Designing a minibinder against methylated-DNA--protein-cysteine methyltransferase

The target surface described here consisted of two helical stretches and their neighboring loops. It was rich in alanine and glycine, with a phenylalanine, a threonine, a serine and a few basic side chains among them. It belonged to methylated-DNA--protein-cysteine methyltransferase, a DNA repair enzyme, from Candidatus Cloacimonadota.

Target sequence: MPSKTQSIYYRKDSLALRIRIAGEDVVEIEFVQPQDPQIDLGTKHPYLNQIDDYISGKSKCLELPYMLETTPFRAKVYEVTRNIPYGETLSYGEVAAKAGSPKAARAVGAAMAANPLPLIIPCHRVVGADGKLTGFGGGLNIKEMLLKLEGNR

Starting binder, 73 residues: MVTEEEFEAVKRNAKKFVDALEDYLIWLKSMGRVGEEYRRILRVYRKLKRDPRSITREEATVVMKAYKEAYFG

The predicted pose of the binder on its target:
């Protein structure tokens, strides 16, 4: 049975996140508007320190415990995506090939758009073959910001 | 058009094909393609989710095309 969940919030400049935690595992990360009245910055949590270190550029790693229930196909796609190094990108087709389904670039795009754990699963590092930004659930402005943070733009 | 085996597979394995249609719909939406193709697939997706046994051969053809496009494109 799922544990009770809590939501914690991170905000820096134009970036705001709601992070849902069940037990010790992150189970969802959502990009929210920085002005969202539901944001509650009064709750302290050690995971927010790691998020801040990553967003501020102090760390290239973000290693939070998480739980992901997904399809077998998406599990392979997200594992490939997790292994894309900081500052690097792969195309949707390259991810599909590495996941064992070389013709499934469209389904990879769907997986990126539906990613329940952005940042932990760095879907911003998956781009079109021409470098164009598509298929990102947090909006293209945030995807570009994350790529700039990582030195890719 | 779907084969008899494909038609029966769509009905027998409805969850698999509901998941495939969902992936294809998400992809179409991410590309801004939310016109007639999207709406037709969405109607078939909802029907397959609700009542797989009611799916017509024509609707199963929509399902199989979307599945192939998403995973075998």
């Amino acid at each position: 049975m799922p544990s009770k969940t809590q939501s914690i919030y991170y905000r820096k400049d134009s970036l705001a996140l709601r992070i849902r935690i069940a037990g010790e595992d992150v189970v969802e990360i959502e990009f929210v508007q920085p002005q969202d009245p539901q944001i509650d910055l009064g709750t302290k949590h050690p995971y927010l320190n790691q998020i801040d270190d990553y967003i501020s550029g102090k760390s290239k790693c973000l290693e939070l415990p998480y739980m992901l229930e997904t399809t077998p196909f998406r599990a392979k796609v997200y594992e490939v995506t997790r292994n894309i190094p900081y500052g690097e990108t792969l195309s949707y087709g390259e991810v599909a090939a590495k996941a064992g389904s070389p013709k499934a670039a469209r389904a990879v795009g769907a997986a990126m758009a539906a990613n329940p754990l952005p940042l932990i699963i760095p879907c911003h590092r998956v781009v079109g073959a021409d470098g164009k930004l598509t298929g990102f659930g947090g909006g293209l402005n945030i995807k570009e910001m994350l790529l700039k943070l990582e030195g890719n733009r | 058009m779907v084969t008899e085996e494909e038609f029966e597979a769509v009905k027998r394995n409805a969850k698999k094909f509901v998941d495939a249609l969902e992936d294809y719909l998400i992809w179409l939406k991410s590309m801004g393609r939310v016109g007639e193709e999207y709406r037709r697939i969405l109607r078939v997706y909802r029907k397959l989710k609700r009542d797989p046994r009611s799916i017509t051969r024509e609707e199963a053809t929509v399902v199989m095309k979307a599945y192939k496009e998403a995973y075998f494109g």

All structures and effects on binding were computed, and none was measured. Each mutant was compared with the parent sequence, meaning the best design up to that point. Substitutions always refer to the binder.

The first mutant combined D23L and I26L in helix 2 with A70R in helix 4. The starting binder had no reliable pose, so the old residues had no assignable contacts. Grafting these substitutions onto the parent sequence loosened its predicted grip. The mutant could not be placed confidently either, leaving no structural explanation.

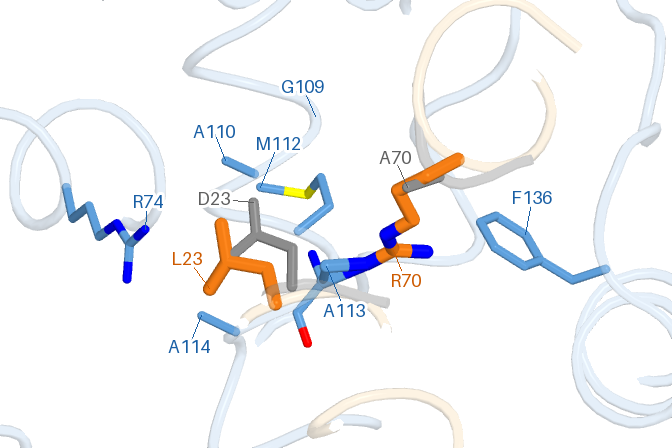
A70R and D23L near target R74, A110 and A113, with the old binder laid onto the new pose, old side chains in gray, new ones in orange and target residues in blue. Throughout, dashed lines are the polar contacts of just the one model drawn; the text goes by what most predictions agree on, which may be fewer bonds.

E69R, A70Q and F72I altered three helix 4 residues, again with no known contacts. Relative to the parent sequence, predicted binding deteriorated. The pose remained uncertain, and the individual effects could not be separated.

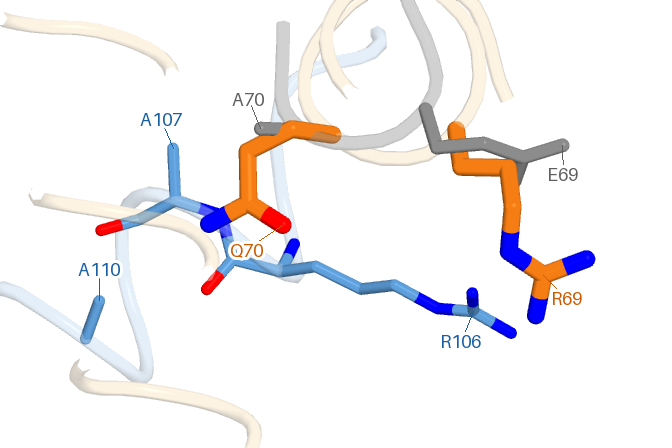
A70Q and E69R with target R106, A107 and A110.

D23L was then paired with F72E, still on the unplaced starting binder. Predicted affinity went up sharply, and this mutant became the parent sequence. It had a confident pose, with L23 lying against target F73, R74, A110 and A111, while E72 only grazed target K103. Leucine probably suited this largely nonpolar patch, although the pair did not isolate its effect, and D23L had not sufficed alongside I26L and A70R.

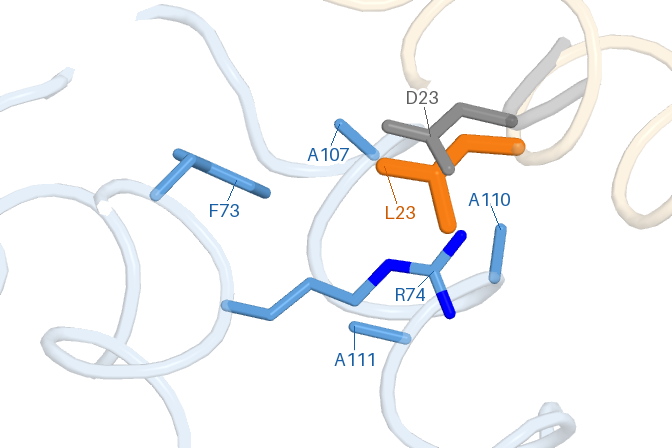
D23L with target F73, R74, A107, A110 and A111.

V18T changed a helix 2 residue that had no consistent contact with the target. It amounted to a large downgrade in modelled binding, and the confident pose disappeared. Contacts did not explain this, but the added hydroxyl may have disturbed the binder's own packing.

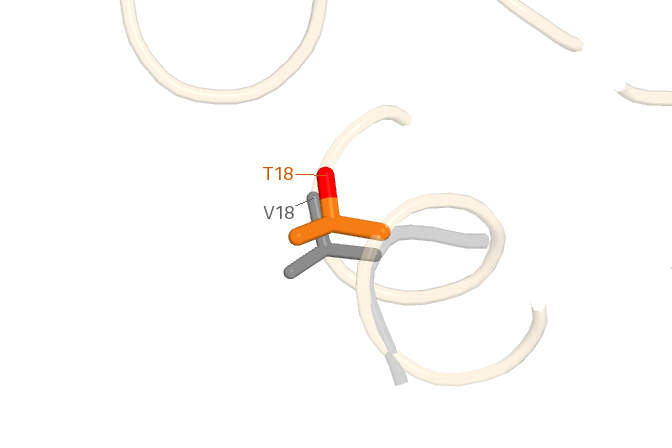
V18T, with no target residue close enough to be drawn.

S30M replaced another helix 2 residue without a steady target contact. Adding it greatly improved the predicted grip, and it was carried forward. M30 reached target G109, A113 and G135. Glycine and alanine leave room for a partner's side chain, and the long, flexible methionine probably covered surface that serine could not reach.

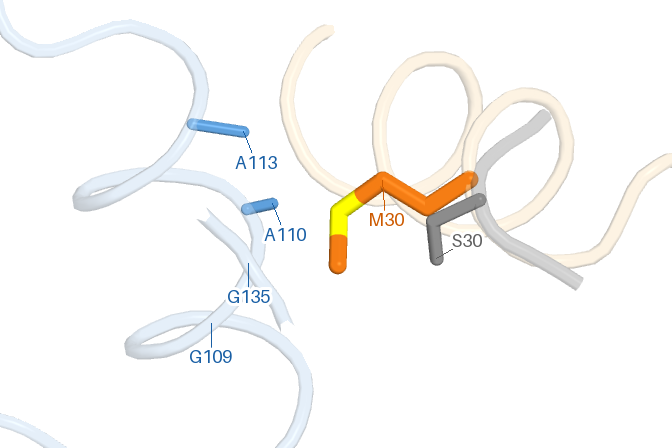
S30M with target G109, A110, A113 and G135.

L23D restored the original aspartate where leucine had touched target F73, R74, A110 and A111. Computed binding deteriorated, so leucine stayed. D23 formed a salt bridge with target R74 but packed only against A110. Binder D19 also lost its hydrogen bond to target T71 and its salt bridge to R74, and binder Y71 lost a backbone hydrogen bond to target A104. This single substitution suggested that nonpolar coverage mattered more here than another acid competing for the arginine.

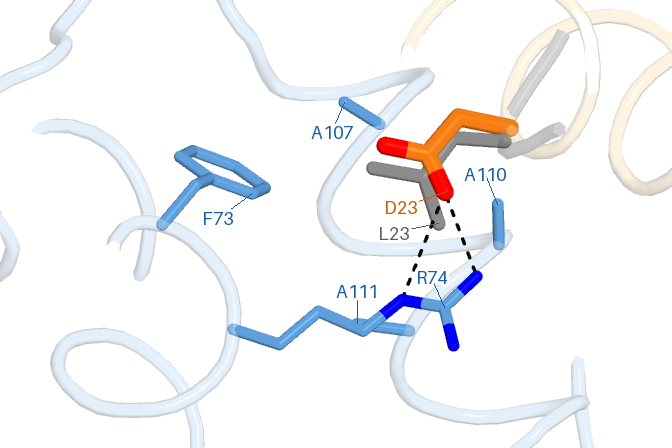
L23D with target F73, R74, A107, A110 and A111.

W27Y and E69Y changed two residues facing target R106. W27 had rested against it, and E69 had made a salt bridge and a backbone hydrogen bond with it. Predicted affinity went down, and the pair was dropped. Both tyrosines packed against R106 and the backbone bond survived, but the salt bridge was gone, as was the bond between binder Y71 and target A104. The smaller ring at 27 or the new bulk at 69 could have been responsible.

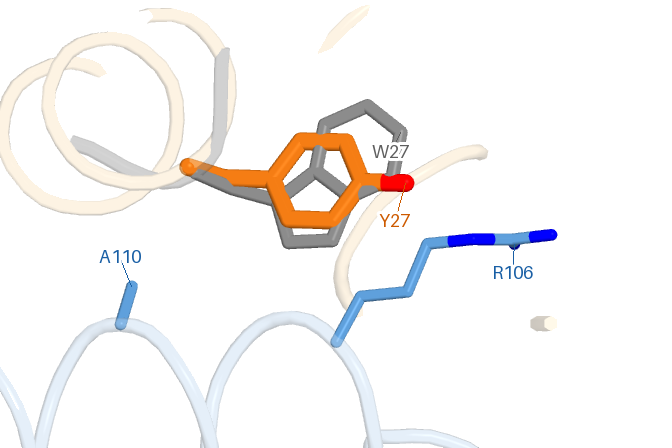
W27Y with target R106 and A110.

Y71V replaced a helix 4 tyrosine that touched target F73, A104 and A107 and shared a backbone hydrogen bond with A104. The model treated it as a severe downgrade to binding, with no dependable pose. Valine was probably too short to span this patch, and its branching near the backbone also suits helices poorly.

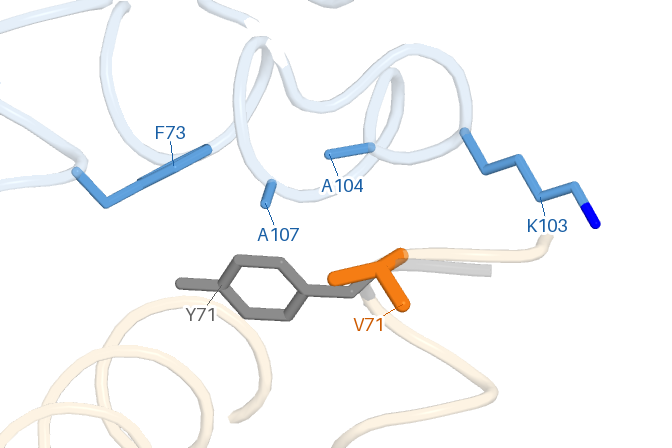
Y71V with target F73, K103, A104 and A107.

Y71M replaced the same tyrosine, together with R12K in helix 1 and R40E in helix 3, where neither arginine had a steady target contact. Grafting the three onto the parent sequence improved its predicted grip, and all were kept. K12 and E40 made no lasting contacts either. M71 packed against target F73 and A104 without the tyrosine's backbone bond or A107 contact, while binder L23 now reached A107. Methionine apparently had enough length to stand in for the ring, though the gain could not be credited to it alone.

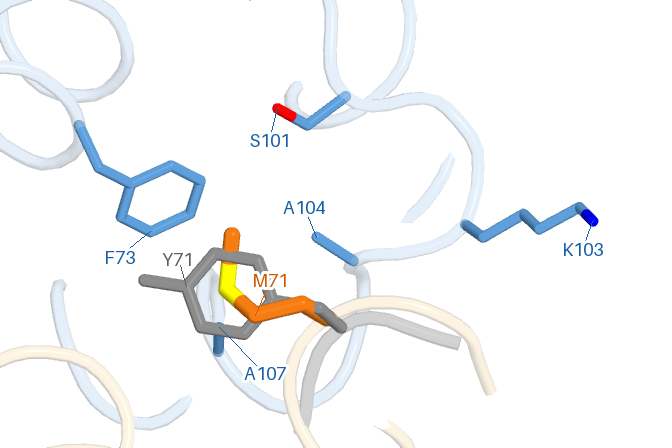
Y71M with target F73, S101, K103, A104 and A107.

E69L removed the acid from the residue that held target R106 by a salt bridge and a backbone hydrogen bond. Predicted binding persisted about unchanged, and the parent sequence kept E69. L69 preserved only the backbone bond, which implied that the salt bridge contributed little.

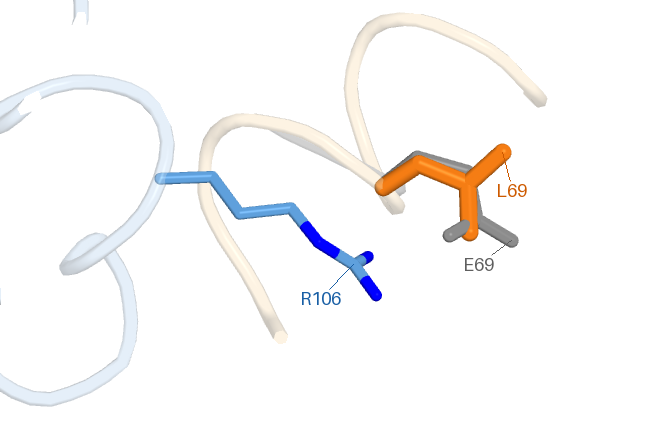
E69L with target R106.

E22K and M30L came together in helix 2. E22 had formed a salt bridge with target R74, and M30 at this stage lay against target G109 and G135. Predicted affinity fell steeply, and the binder could no longer be placed with confidence. Lysine may have repelled R74, or the shorter, branched leucine may have fitted the glycines poorly.

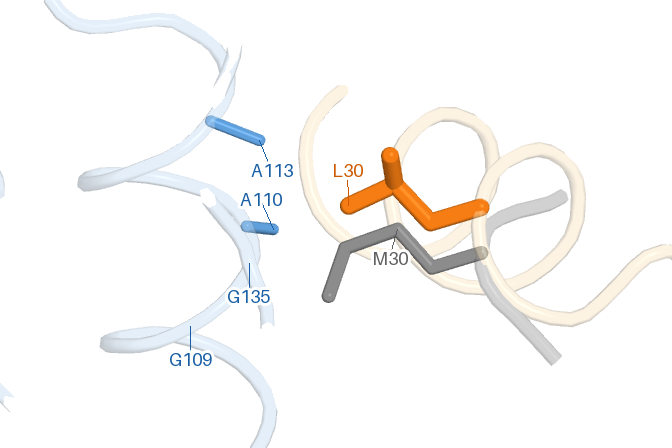
M30L with target G109, A110, A113 and G135.

E72L changed a residue that merely brushed target K103. It was a roughly neutral substitution for modelled binding and was not adopted. L72 made equally little contact, so this position appeared to be peripheral and not to need a charge.

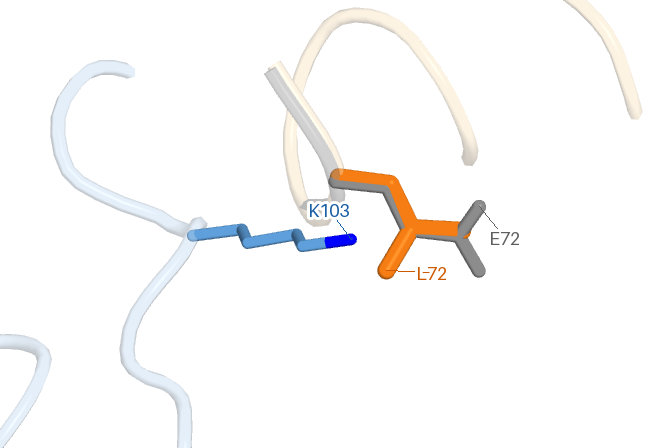
E72L with target K103.

I26L was combined with E69Y. I26 had packed against target A110, and E69 had its two bonds to target R106. The pair greatly loosened the predicted grip. L26 touched both A110 and A114, Y69 kept only the backbone bond, and binder M30 lost contact with target G109. Since E69L had shown little need for the salt bridge, a shift of helix 2 or the tyrosine's bulk seemed more likely causes, but neither substitution was tested alone.

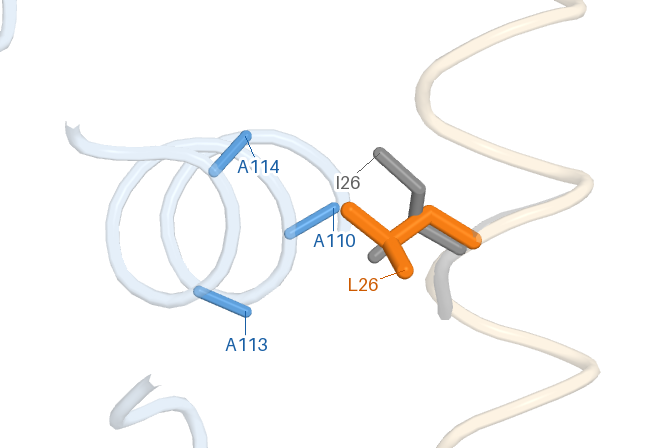
I26L with target A110, A113 and A114.

Another mutant carried L23Q, M30Y and E72R. L23 had covered target F73, R74, A107, A110 and A111, M30 had covered G109 and G135, and E72 had grazed K103. Computed binding deteriorated badly, and no reliable pose emerged. A polar amide on the nonpolar patch, a rigid ring against the glycines and a positive charge near K103 were all plausible causes.

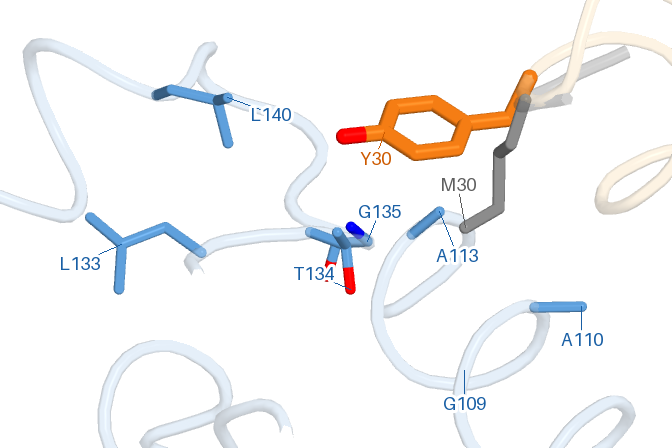
M30Y near target G109, A113 and G135, with the mutant laid onto the earlier design's pose.

I26T, M30Q and M71Q replaced residues that had packed against target A110, G109 and G135, and F73 and A104, respectively. Predicted affinity went far down, and the pose became uncertain. All three introduced polar groups, which probably found little to compensate for losing water on this surface, although their separate costs were unknown.

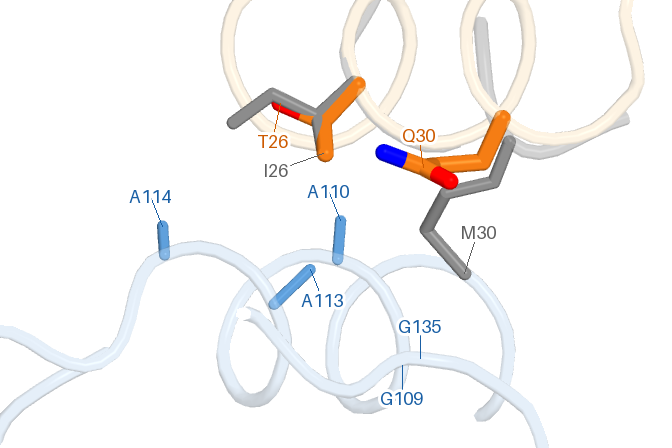
M30Q and I26T near target G109, A110, A113, A114 and G135, with the mutant laid onto the earlier design's pose.

D19K, L23E and E69S changed the aspartate bonded to target T71 and R74, the leucine on the F73 patch and the glutamate paired with R106. Together they were a major downgrade to predicted binding and left no confident pose. Given the earlier single substitutions, the acid at 23 was a likelier cause than the lost charge at 69, and K19 may also have repelled R74.

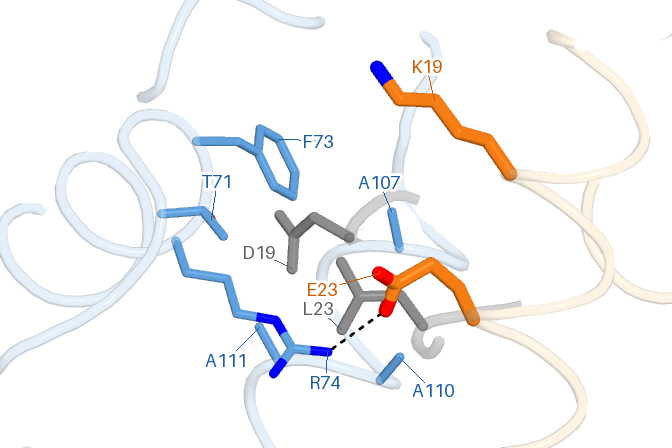
L23E and D19K with target T71, F73, R74, A107, A110 and A111.

The best design overall carried R12K, D23L, S30M, R40E, Y71M and F72E. It had a confidently modelled interface and was predicted to bind far better than the starting binder.

Final sequence: MVTEEEFEAVKKNAKKFVDALELYLIWLKMMGRVGEEYREILRVYRKLKRDPRSITREEATVVMKAYKEAMEG

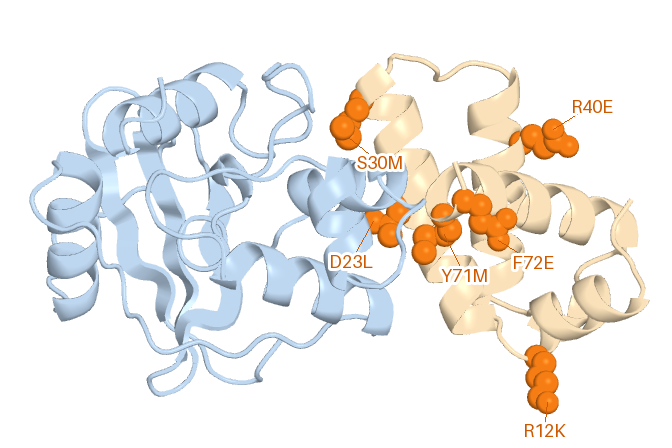
The final complex, with the target in pale blue, the binder in pale orange and side chains that differ from the start as orange spheres.

The predictions favored a binder that covered this target's small residues with nonpolar side chains from helices 2 and 4. Single substitutions supported leucine at binder position 23, against target F73 and the nearby alanines, and methionine at 30, over target G109 and G135. Position 71 accepted a long, largely nonpolar side chain, tyrosine or methionine, against target F73 and A104. I26 on target A110 and W27 on target R106 completed the packing, though they were only changed in combinations.

Around that core, the favored design offered acidic D19 and E22 to target R74. Binder residues 69, 70 and 73 made backbone hydrogen bonds to target R106, A107 and K103, respectively, and positions 69 and 72 each tolerated leucine in place of glutamate. The predictions argued most directly against aspartate at 23, serine at 30, valine at 71 and threonine at 18, even though 18 lay outside the interface. With less certainty, they disfavored polar residues across the nonpolar face, lysines facing target R74, leucine at 26 or 30, and tyrosine at 30 or 69.